The starting design was a 64-residue minibinder against a DUF5405 domain-containing protein. All structures and outcomes here are unverified computational predictions, not measurements.

Target sequence: MKTMKLNIDLGKYVITGTKHDLILSERGIIKEDENAGKETLSRIGYYSKFEHLVKELCNREILLSQAQTLQDIQQHIETLGVSLSMAIDQFVESKS

Starting design: SEEDEEDEEEVEKLLKMTYEELEKYFEETGDKDLLIKYATKKLLKIFRKAVKEGKIPPEYLDEE

Predicted structure:
Amino acid sequence: MKTMKLNIDLGKYVITGTKHDLILSERGIIKEDENAGKETLSRIGYYSKFEHLVKELCNREILLSQAQTLQDIQQHIETLGVSLSMAIDQFVESKS
Amino acid sequence: SEEDEEDEEEVEKLLKMTYEELEKYFEETGDKDLLIKYATKKLLKIFRKAVKEGKIPPEYLDEE
Repeated sequence: MKTMKLNIDLGKYVITGTKHDLILSERGIIKEDENAGKETLSRIGYYSKFEHLVKELCNREILLSQAQTLQDIQQHIETLGVSLSMAIDQFVESKS
Repeated sequence: SEEDEEDEEEVEKLLKMTYEELEKYFEETGDKDLLIKYATKKLLKIFRKAVKEGKIPPEYLDEE
């Protein structure tokens, strides 16, 4: 049975890998020195279960955000959900 | 599965608490665990839907 290699690009985050080696990465922009403005992709972690990867993604978005109210956090979650749905659709279309 | 439906029901019950009660709890404690739980289940639900639609292989959502 073939195992699909995920590539779900959420912009700020990218989910890649296979079912036993899922990778969560964070996209960044170098802000100082002569490399300012260049993109980076920094690995946050490897996960053997998708639920663990998703929990870390949500933990980072909620704990590291500047949001201070429930309303702001809910807006972040809703935006993240929309981005995920779009990224999945783009992944599916890139395969066809 | 039965567990997935129970998890969804539990999340919905948590969200049916008044926004004022949740907001006050968050402001007083800074405890974001409830919101992380909600967000995790919400995103997993999106992936489960994608599996049902044939977009993502089902093995990605579970251990086996």

The binder lay with helix 3 along a largely hydrophobic, helical face of the target. Its Leu43, Ile46 and Phe47 met a patch formed by target Phe50, Val54, Leu84 and Ile88, while its Lys42 and Lys55 made salt bridges to target Glu78 and Asp89. Helix 2 touched target Leu70 and Gln74, and the binder's C-terminal loop reached the target's N-terminal region through Tyr60.

## Mutant 1

If p.Phe47Tyr and p.Glu63Ala were made, binding would probably be compromised. Binder Phe47, in helix 3, had rested against target Phe50, Val54, Leu84 and Ile88, whereas loop residue Glu63 had no stable contact. A hydroxyl may be costly in such an oily site, but the mutant could not be placed reliably, so this remained a guess. The starting design was retained.

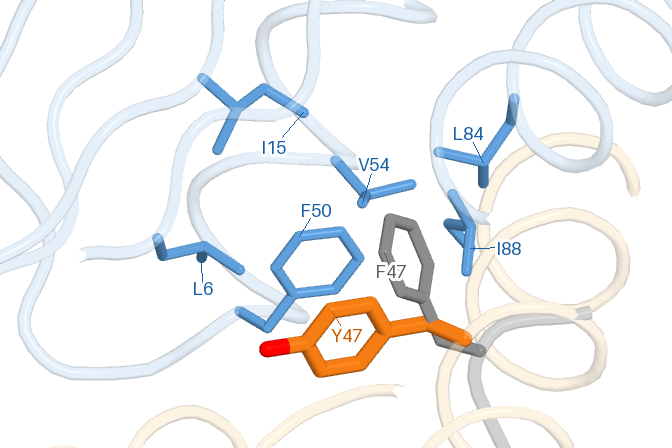
p.Phe47Tyr near target Phe50, Val54, Leu84 and Ile88, with the old side chain gray, the new one orange and target residues blue. In every panel, a dashed line is a polar contact in that particular model; only those that persist from model to model count as bonds in the text.

## Mutant 2

In the model, p.Tyr38Phe with p.Lys55Phe appeared to compromise binding severely. Binder Tyr38, in helix 3, had no consistent partner, but loop residue Lys55 had lain against target Ile88 and Val92 and paired with Asp89. Phenylalanine cannot form that salt bridge, although the binding mode was too uncertain to confirm this explanation. Neither mutation was kept.

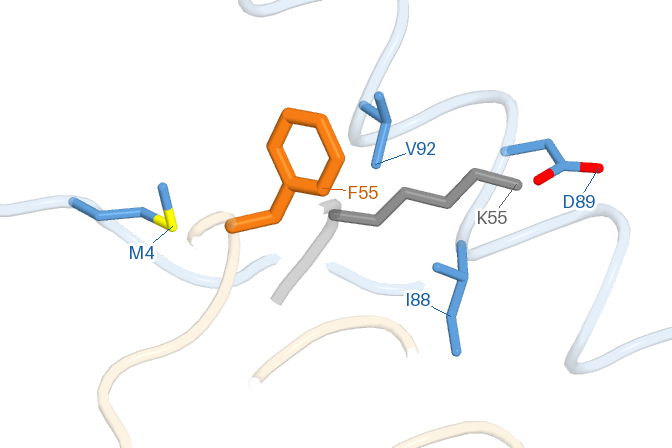
p.Lys55Phe with target Ile88, Asp89 and Val92.

## Mutant 3

With p.Tyr19Pro and p.Thr40Ile in place, predicted binding was far stronger than for the starting design. In helix 2, Pro19 made a backbone hydrogen bond to target Gln74, where tyrosine had packed. In helix 3, Ile40 kept threonine's contacts with target Val54 and Lys55 and added Cys58, plausibly suiting this nonpolar spot better. Binder Tyr38 also gained a hydrogen bond to target Glu78. The mutations could not be credited separately, and together they became the best design so far.

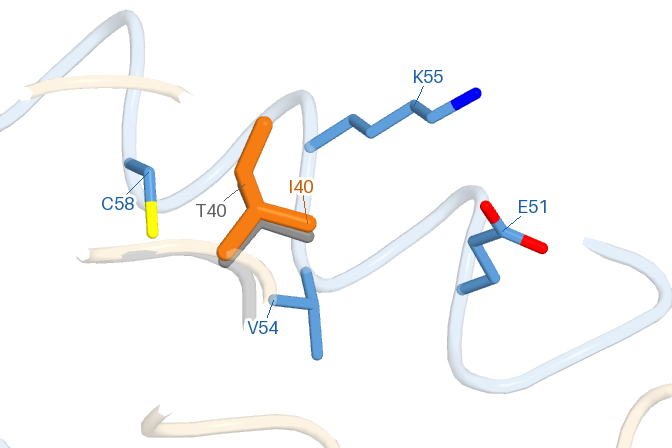
p.Thr40Ile with target Val54, Lys55 and Cys58.

## Mutant 4

Once p.Leu22Met and p.Ile40Val were made, the binder was expected to grip more loosely than the best design so far. Met22, in helix 2, settled against target Gln74, which leucine had only grazed. Val40 still reached target Val54, Lys55 and Cys58, while binder Leu35 lost target Leu70. The smaller valine may have filled its site less well, though the contacts gave no clear explanation. The pair was dropped.

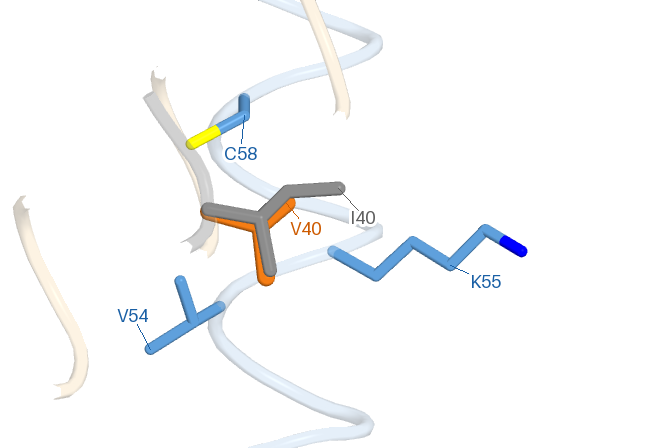
p.Ile40Val with target Val54, Lys55 and Cys58.

## Mutant 5

With the binder carrying p.Lys42Arg and p.Phe47Leu, both in helix 3, its computed affinity held roughly steady. Arg42 preserved the salt bridge to target Glu78. Leu47 stayed on target Phe50 and Leu84 but no longer reached Val54 or Ile88. Keeping a positive charge at one site and a hydrophobe at the other apparently sufficed. The best design so far was unchanged.

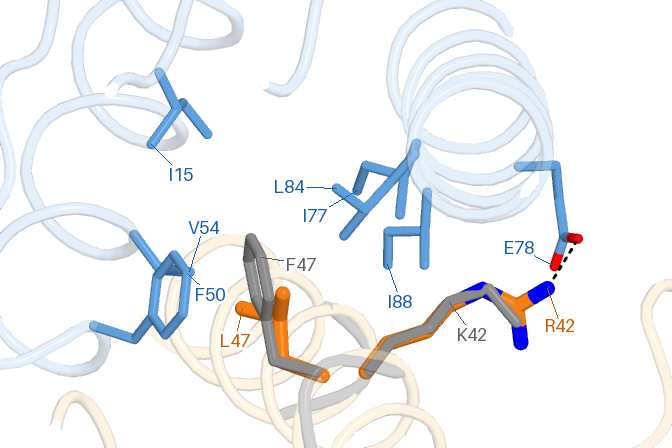
p.Phe47Leu and p.Lys42Arg with target Phe50, Val54, Glu78, Leu84 and Ile88.

## Mutant 6

The pair p.Ile46Val and p.Lys55Gly had an unfavorable predicted effect on binding. In helix 3, Val46 kept target Leu84 and exchanged Gly81 for Ser85. Gly55 only brushed target Phe91 and Val92, giving up lysine's packing and its salt bridge to Asp89. That loss seemed the likelier cause, although both side chains had shrunk. Neither mutation was carried forward.

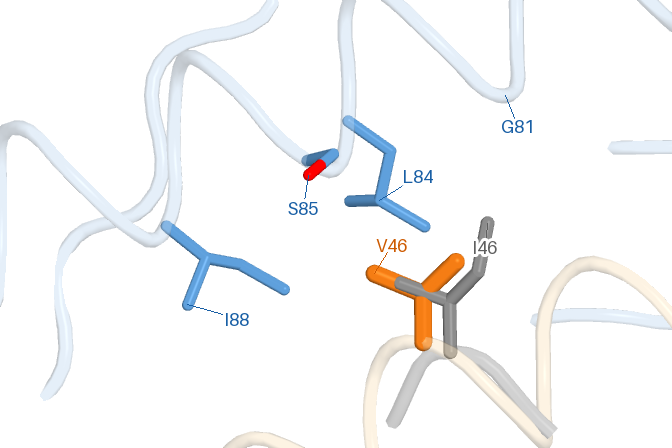
p.Ile46Val with target Gly81, Leu84, Ser85 and Ile88.

## Mutant 7

If the loop mutations p.Asp31Glu and p.Asp62Tyr were made, binding would probably weaken. Binder residue 31 skimmed target Leu70 in either form. Asp62 had lain against target Lys49 and the like-charged Glu51, whereas Tyr62 found no lasting partner, and binder Glu59 lost its backbone hydrogen bond to target Lys49. Disturbing the loop may have outweighed any relief of repulsion. The mutant was set aside.

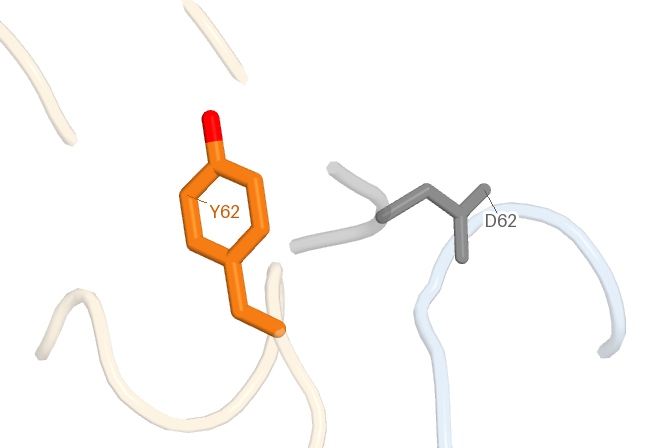
p.Asp62Tyr, with the old binder laid onto the new pose and no target residue close enough to draw.

## Mutant 8

According to the model, p.Ile40Val with p.Pro57Leu appeared to reduce binding. This time Val40 lost target Val54. In the loop, Leu57 touched target Met4 where proline had touched Lys5, and the backbone bond from binder Glu59 to target Lys49 disappeared. Poorer filling at position 40 or a less rigid loop could each have contributed. Both mutations were discarded.

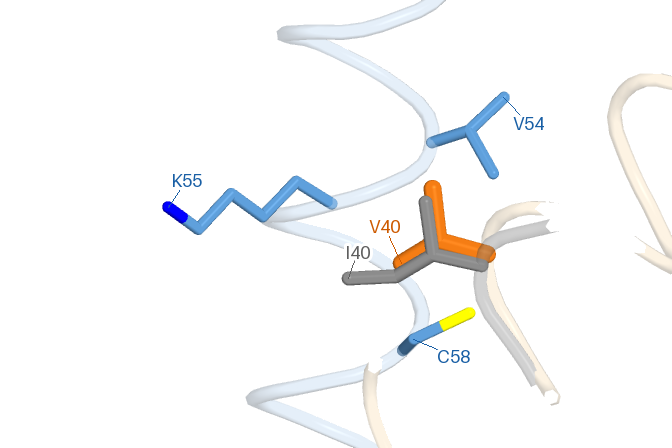
p.Ile40Val beside target Val54, Lys55 and Cys58.

## Mutant 9

With p.Glu59Gln and p.Asp62Ala in the loop, modelled binding was about the same as for the best design so far. Gln59 traded a salt bridge to target Lys5 for a hydrogen bond to the backbone of target Lys19, and kept its backbone bond to target Lys49. Ala62 removed the charge beside target Glu51 but made little contact. Either these charges mattered little or the effects cancelled. The mutant was not adopted.

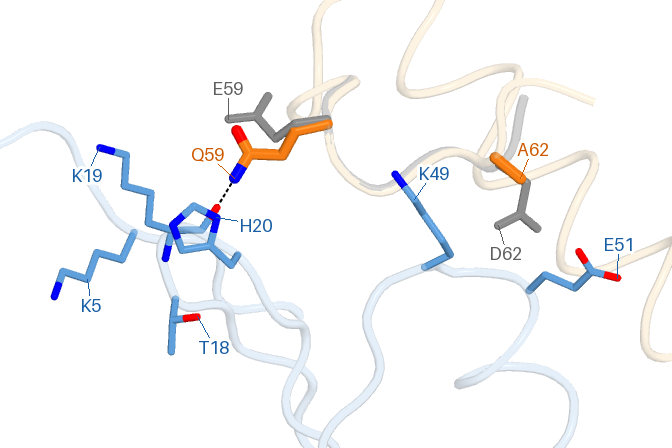
p.Glu59Gln and p.Asp62Ala with target Lys5, Lys19, Lys49 and Glu51.

## Mutant 10

Once p.Lys42Arg and p.Phe47Tyr were made, the predicted grip was looser than that of the best design so far. Arg42 again paired with target Glu78, but Tyr47 held only target Phe50, losing Val54, Leu84 and Ile88. Since Arg42 had been tolerated alongside Leu47, the comparison pointed to tyrosine, whose hydroxyl presumably fitted the hydrophobic patch poorly. The pair was not kept.

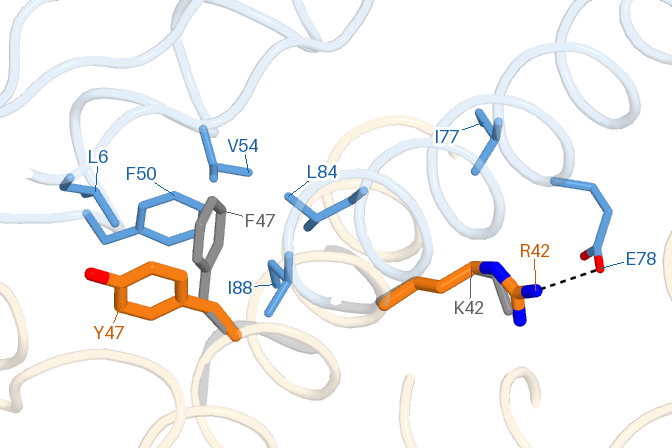
p.Phe47Tyr and p.Lys42Arg with target Phe50, Val54, Glu78, Leu84 and Ile88.

## Mutant 11

When the binder carried p.Tyr38His and p.Leu44Tyr in helix 3, its predicted affinity fell. Tyr38 had leaned on target Ile77 and hydrogen-bonded to Glu78, and the shorter histidine maintained neither interaction. Tyr44 met target Phe50 and Glu51 just as leucine had. Lost reach at position 38 was a plausible cause, though it was not isolated. The best design so far stood.

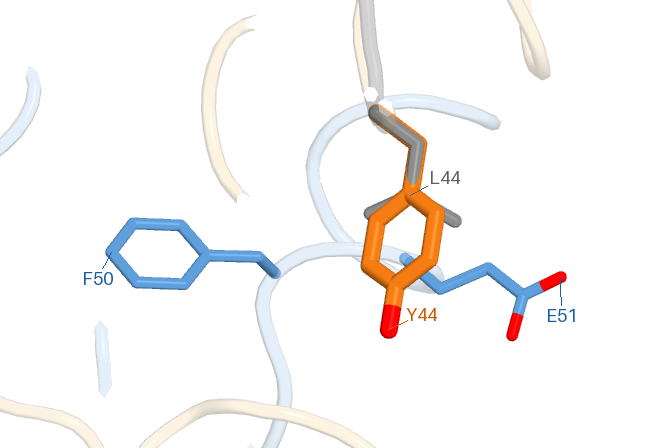
p.Leu44Tyr with target Phe50 and Glu51.

## Mutant 12

The pair p.Tyr38Trp and p.Glu63Asp had a favorable computed effect on binding. Trp38 gave up the hydrogen bond but spread across target Gln74, Ile77 and Glu78, while binder residue 63 remained unengaged. The broader ring probably supplied the gain, despite some lost packing at binder Leu35, Ala39 and Leu43, although it was not tested alone. This became the best design so far.

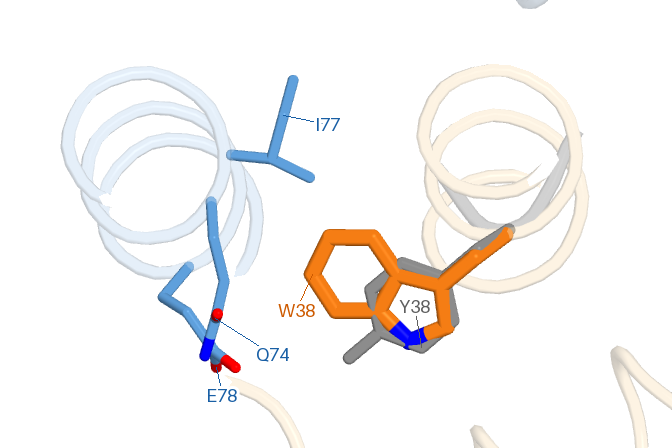
p.Tyr38Trp with target Gln74, Ile77 and Glu78.

## Mutant 13

If p.Glu23Lys and p.Tyr60Phe were made, binding would probably suffer badly. In helix 2, Lys23 lost glutamate's hydrogen bond to target Gln71. In the loop, Phe60 still packed extensively but lacked tyrosine's hydrogen bonds to the backbones of target Thr18 and Phe50. Binder Ile56 also left target Leu6, Phe50 and Phe91. Extra packing seemed a poor substitute for polar anchors, and the mutant was dropped.

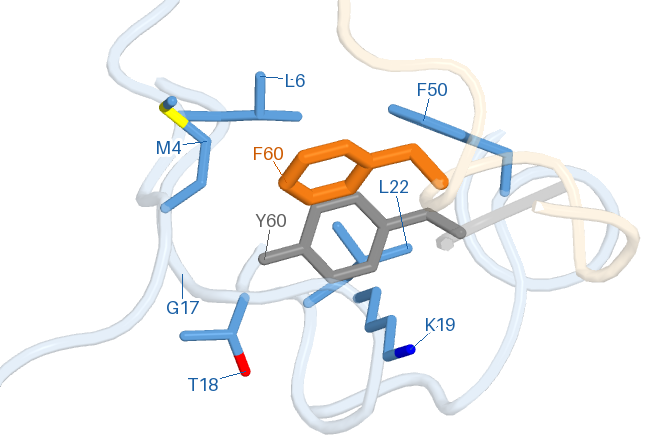
p.Tyr60Phe with target Leu6, Thr18, Leu22 and Phe50.

## Mutant 14

In the model, p.Tyr60Phe with p.Asp62Pro appeared to impair binding. Phe60 again lacked the hydrogen bonds to target Thr18 and Phe50, and binder Ile56 shifted to target Ile88. Pro62 removed the repulsion with target Glu51 but formed no stable contact. The recurring losses with Phe60 suggested that the hydroxyl helped position the loop. Neither mutation was retained.

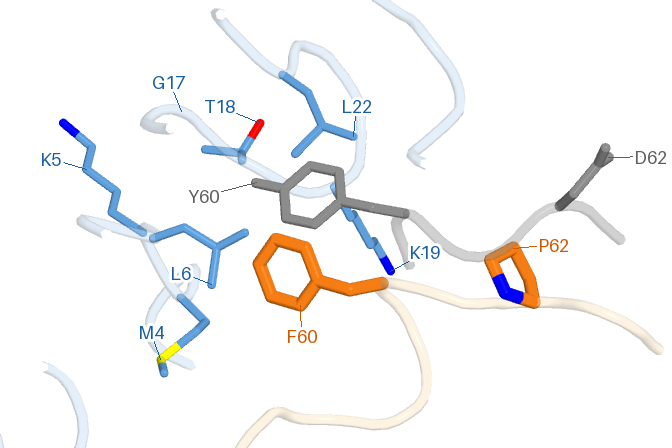
p.Tyr60Phe and p.Asp62Pro with target Met4, Leu6, Thr18 and Leu22.

## Mutant 15

With p.Lys32Ile and p.Asp62Pro in place, predicted binding was far weaker than for the best design so far. Ile32, in helix 3, touched target Leu70 as lysine had. Pro62 barely reached target Lys49, while binder Pro57 and Glu59 let go of target Lys5, and Glu59 lost its backbone bond to Lys49. Proline may have constrained the loop unfavorably. The pair was discarded.

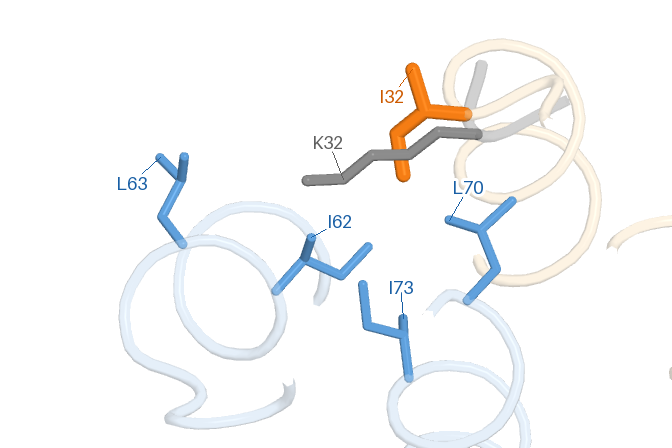
p.Lys32Ile with target Ile62, Leu63, Leu70 and Ile73.

## Mutant 16

Once p.Glu23Gln and p.Asp62Pro were made, the binder was expected to grip far more loosely than the best design so far. Gln23 preserved glutamate's interactions with target Gln71 and Gln74. Pro62 had no steady partner, and the loop again lost its links to target Lys5 and Lys49. This repetition cast suspicion on proline, without clearing the loss of charge at position 23. The mutant was not adopted.

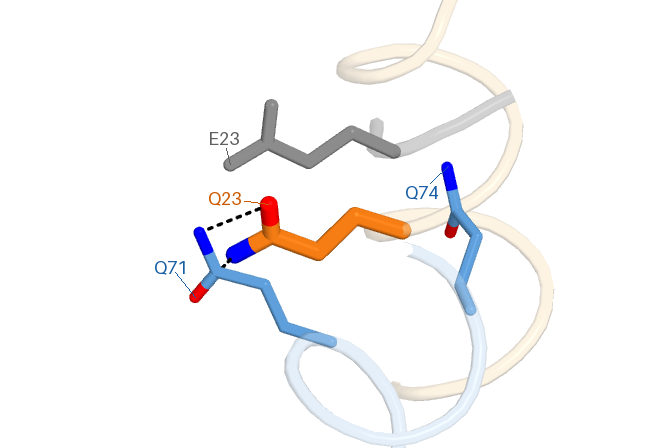
p.Glu23Gln with target Gln71 and Gln74.

## The overall best design

Mutant 12 was best overall, carrying p.Tyr19Pro, p.Tyr38Trp, p.Thr40Ile and p.Glu63Asp. Its interface was modelled with confidence, and its predicted binding was far better than the starting design's.

Final design: SEEDEEDEEEVEKLLKMTPEELEKYFEETGDKDLLIKWAIKKLLKIFRKAVKEGKIPPEYLDDE

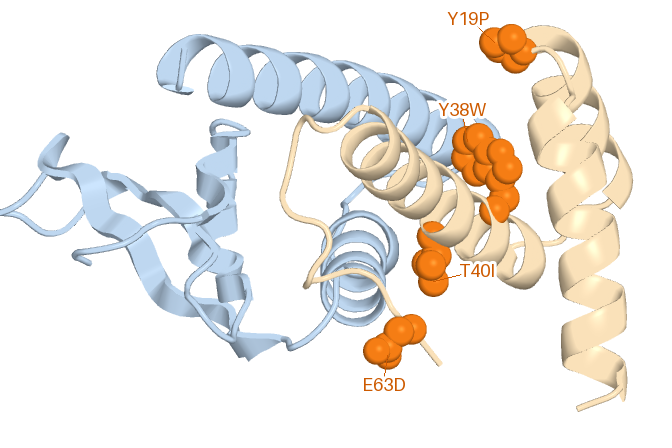
The final complex, with the target pale blue, the binder pale orange and side chains that differ from the start as orange spheres.

## What the target wants

The predictions favored a hydrophobic face on binder helix 3: isoleucine at 40 against target Val54 and Cys58, phenylalanine or leucine at 47 against target Phe50 and Leu84, and a broad tryptophan at 38 over target Gln74, Ile77 and Glu78. Binder Leu43, Leu44 and Ile46 completed that face.

Around it, they favored lysine or arginine at binder position 42 for target Glu78, lysine at 55 for target Asp89, and tyrosine at 60 for the backbone of target Thr18. In helix 2, the favored design used Pro19 and Glu23 to hydrogen-bond with target Gln74 and Gln71.

The predictions argued against tyrosine at binder position 47, smaller residues at 38 or 40, replacing Glu23 or Lys55, phenylalanine at 60, and proline or tyrosine at 62, where alanine was tolerated. Because mutations always came in pairs, these preferences remained inferences, firmest where a pattern recurred with different partners.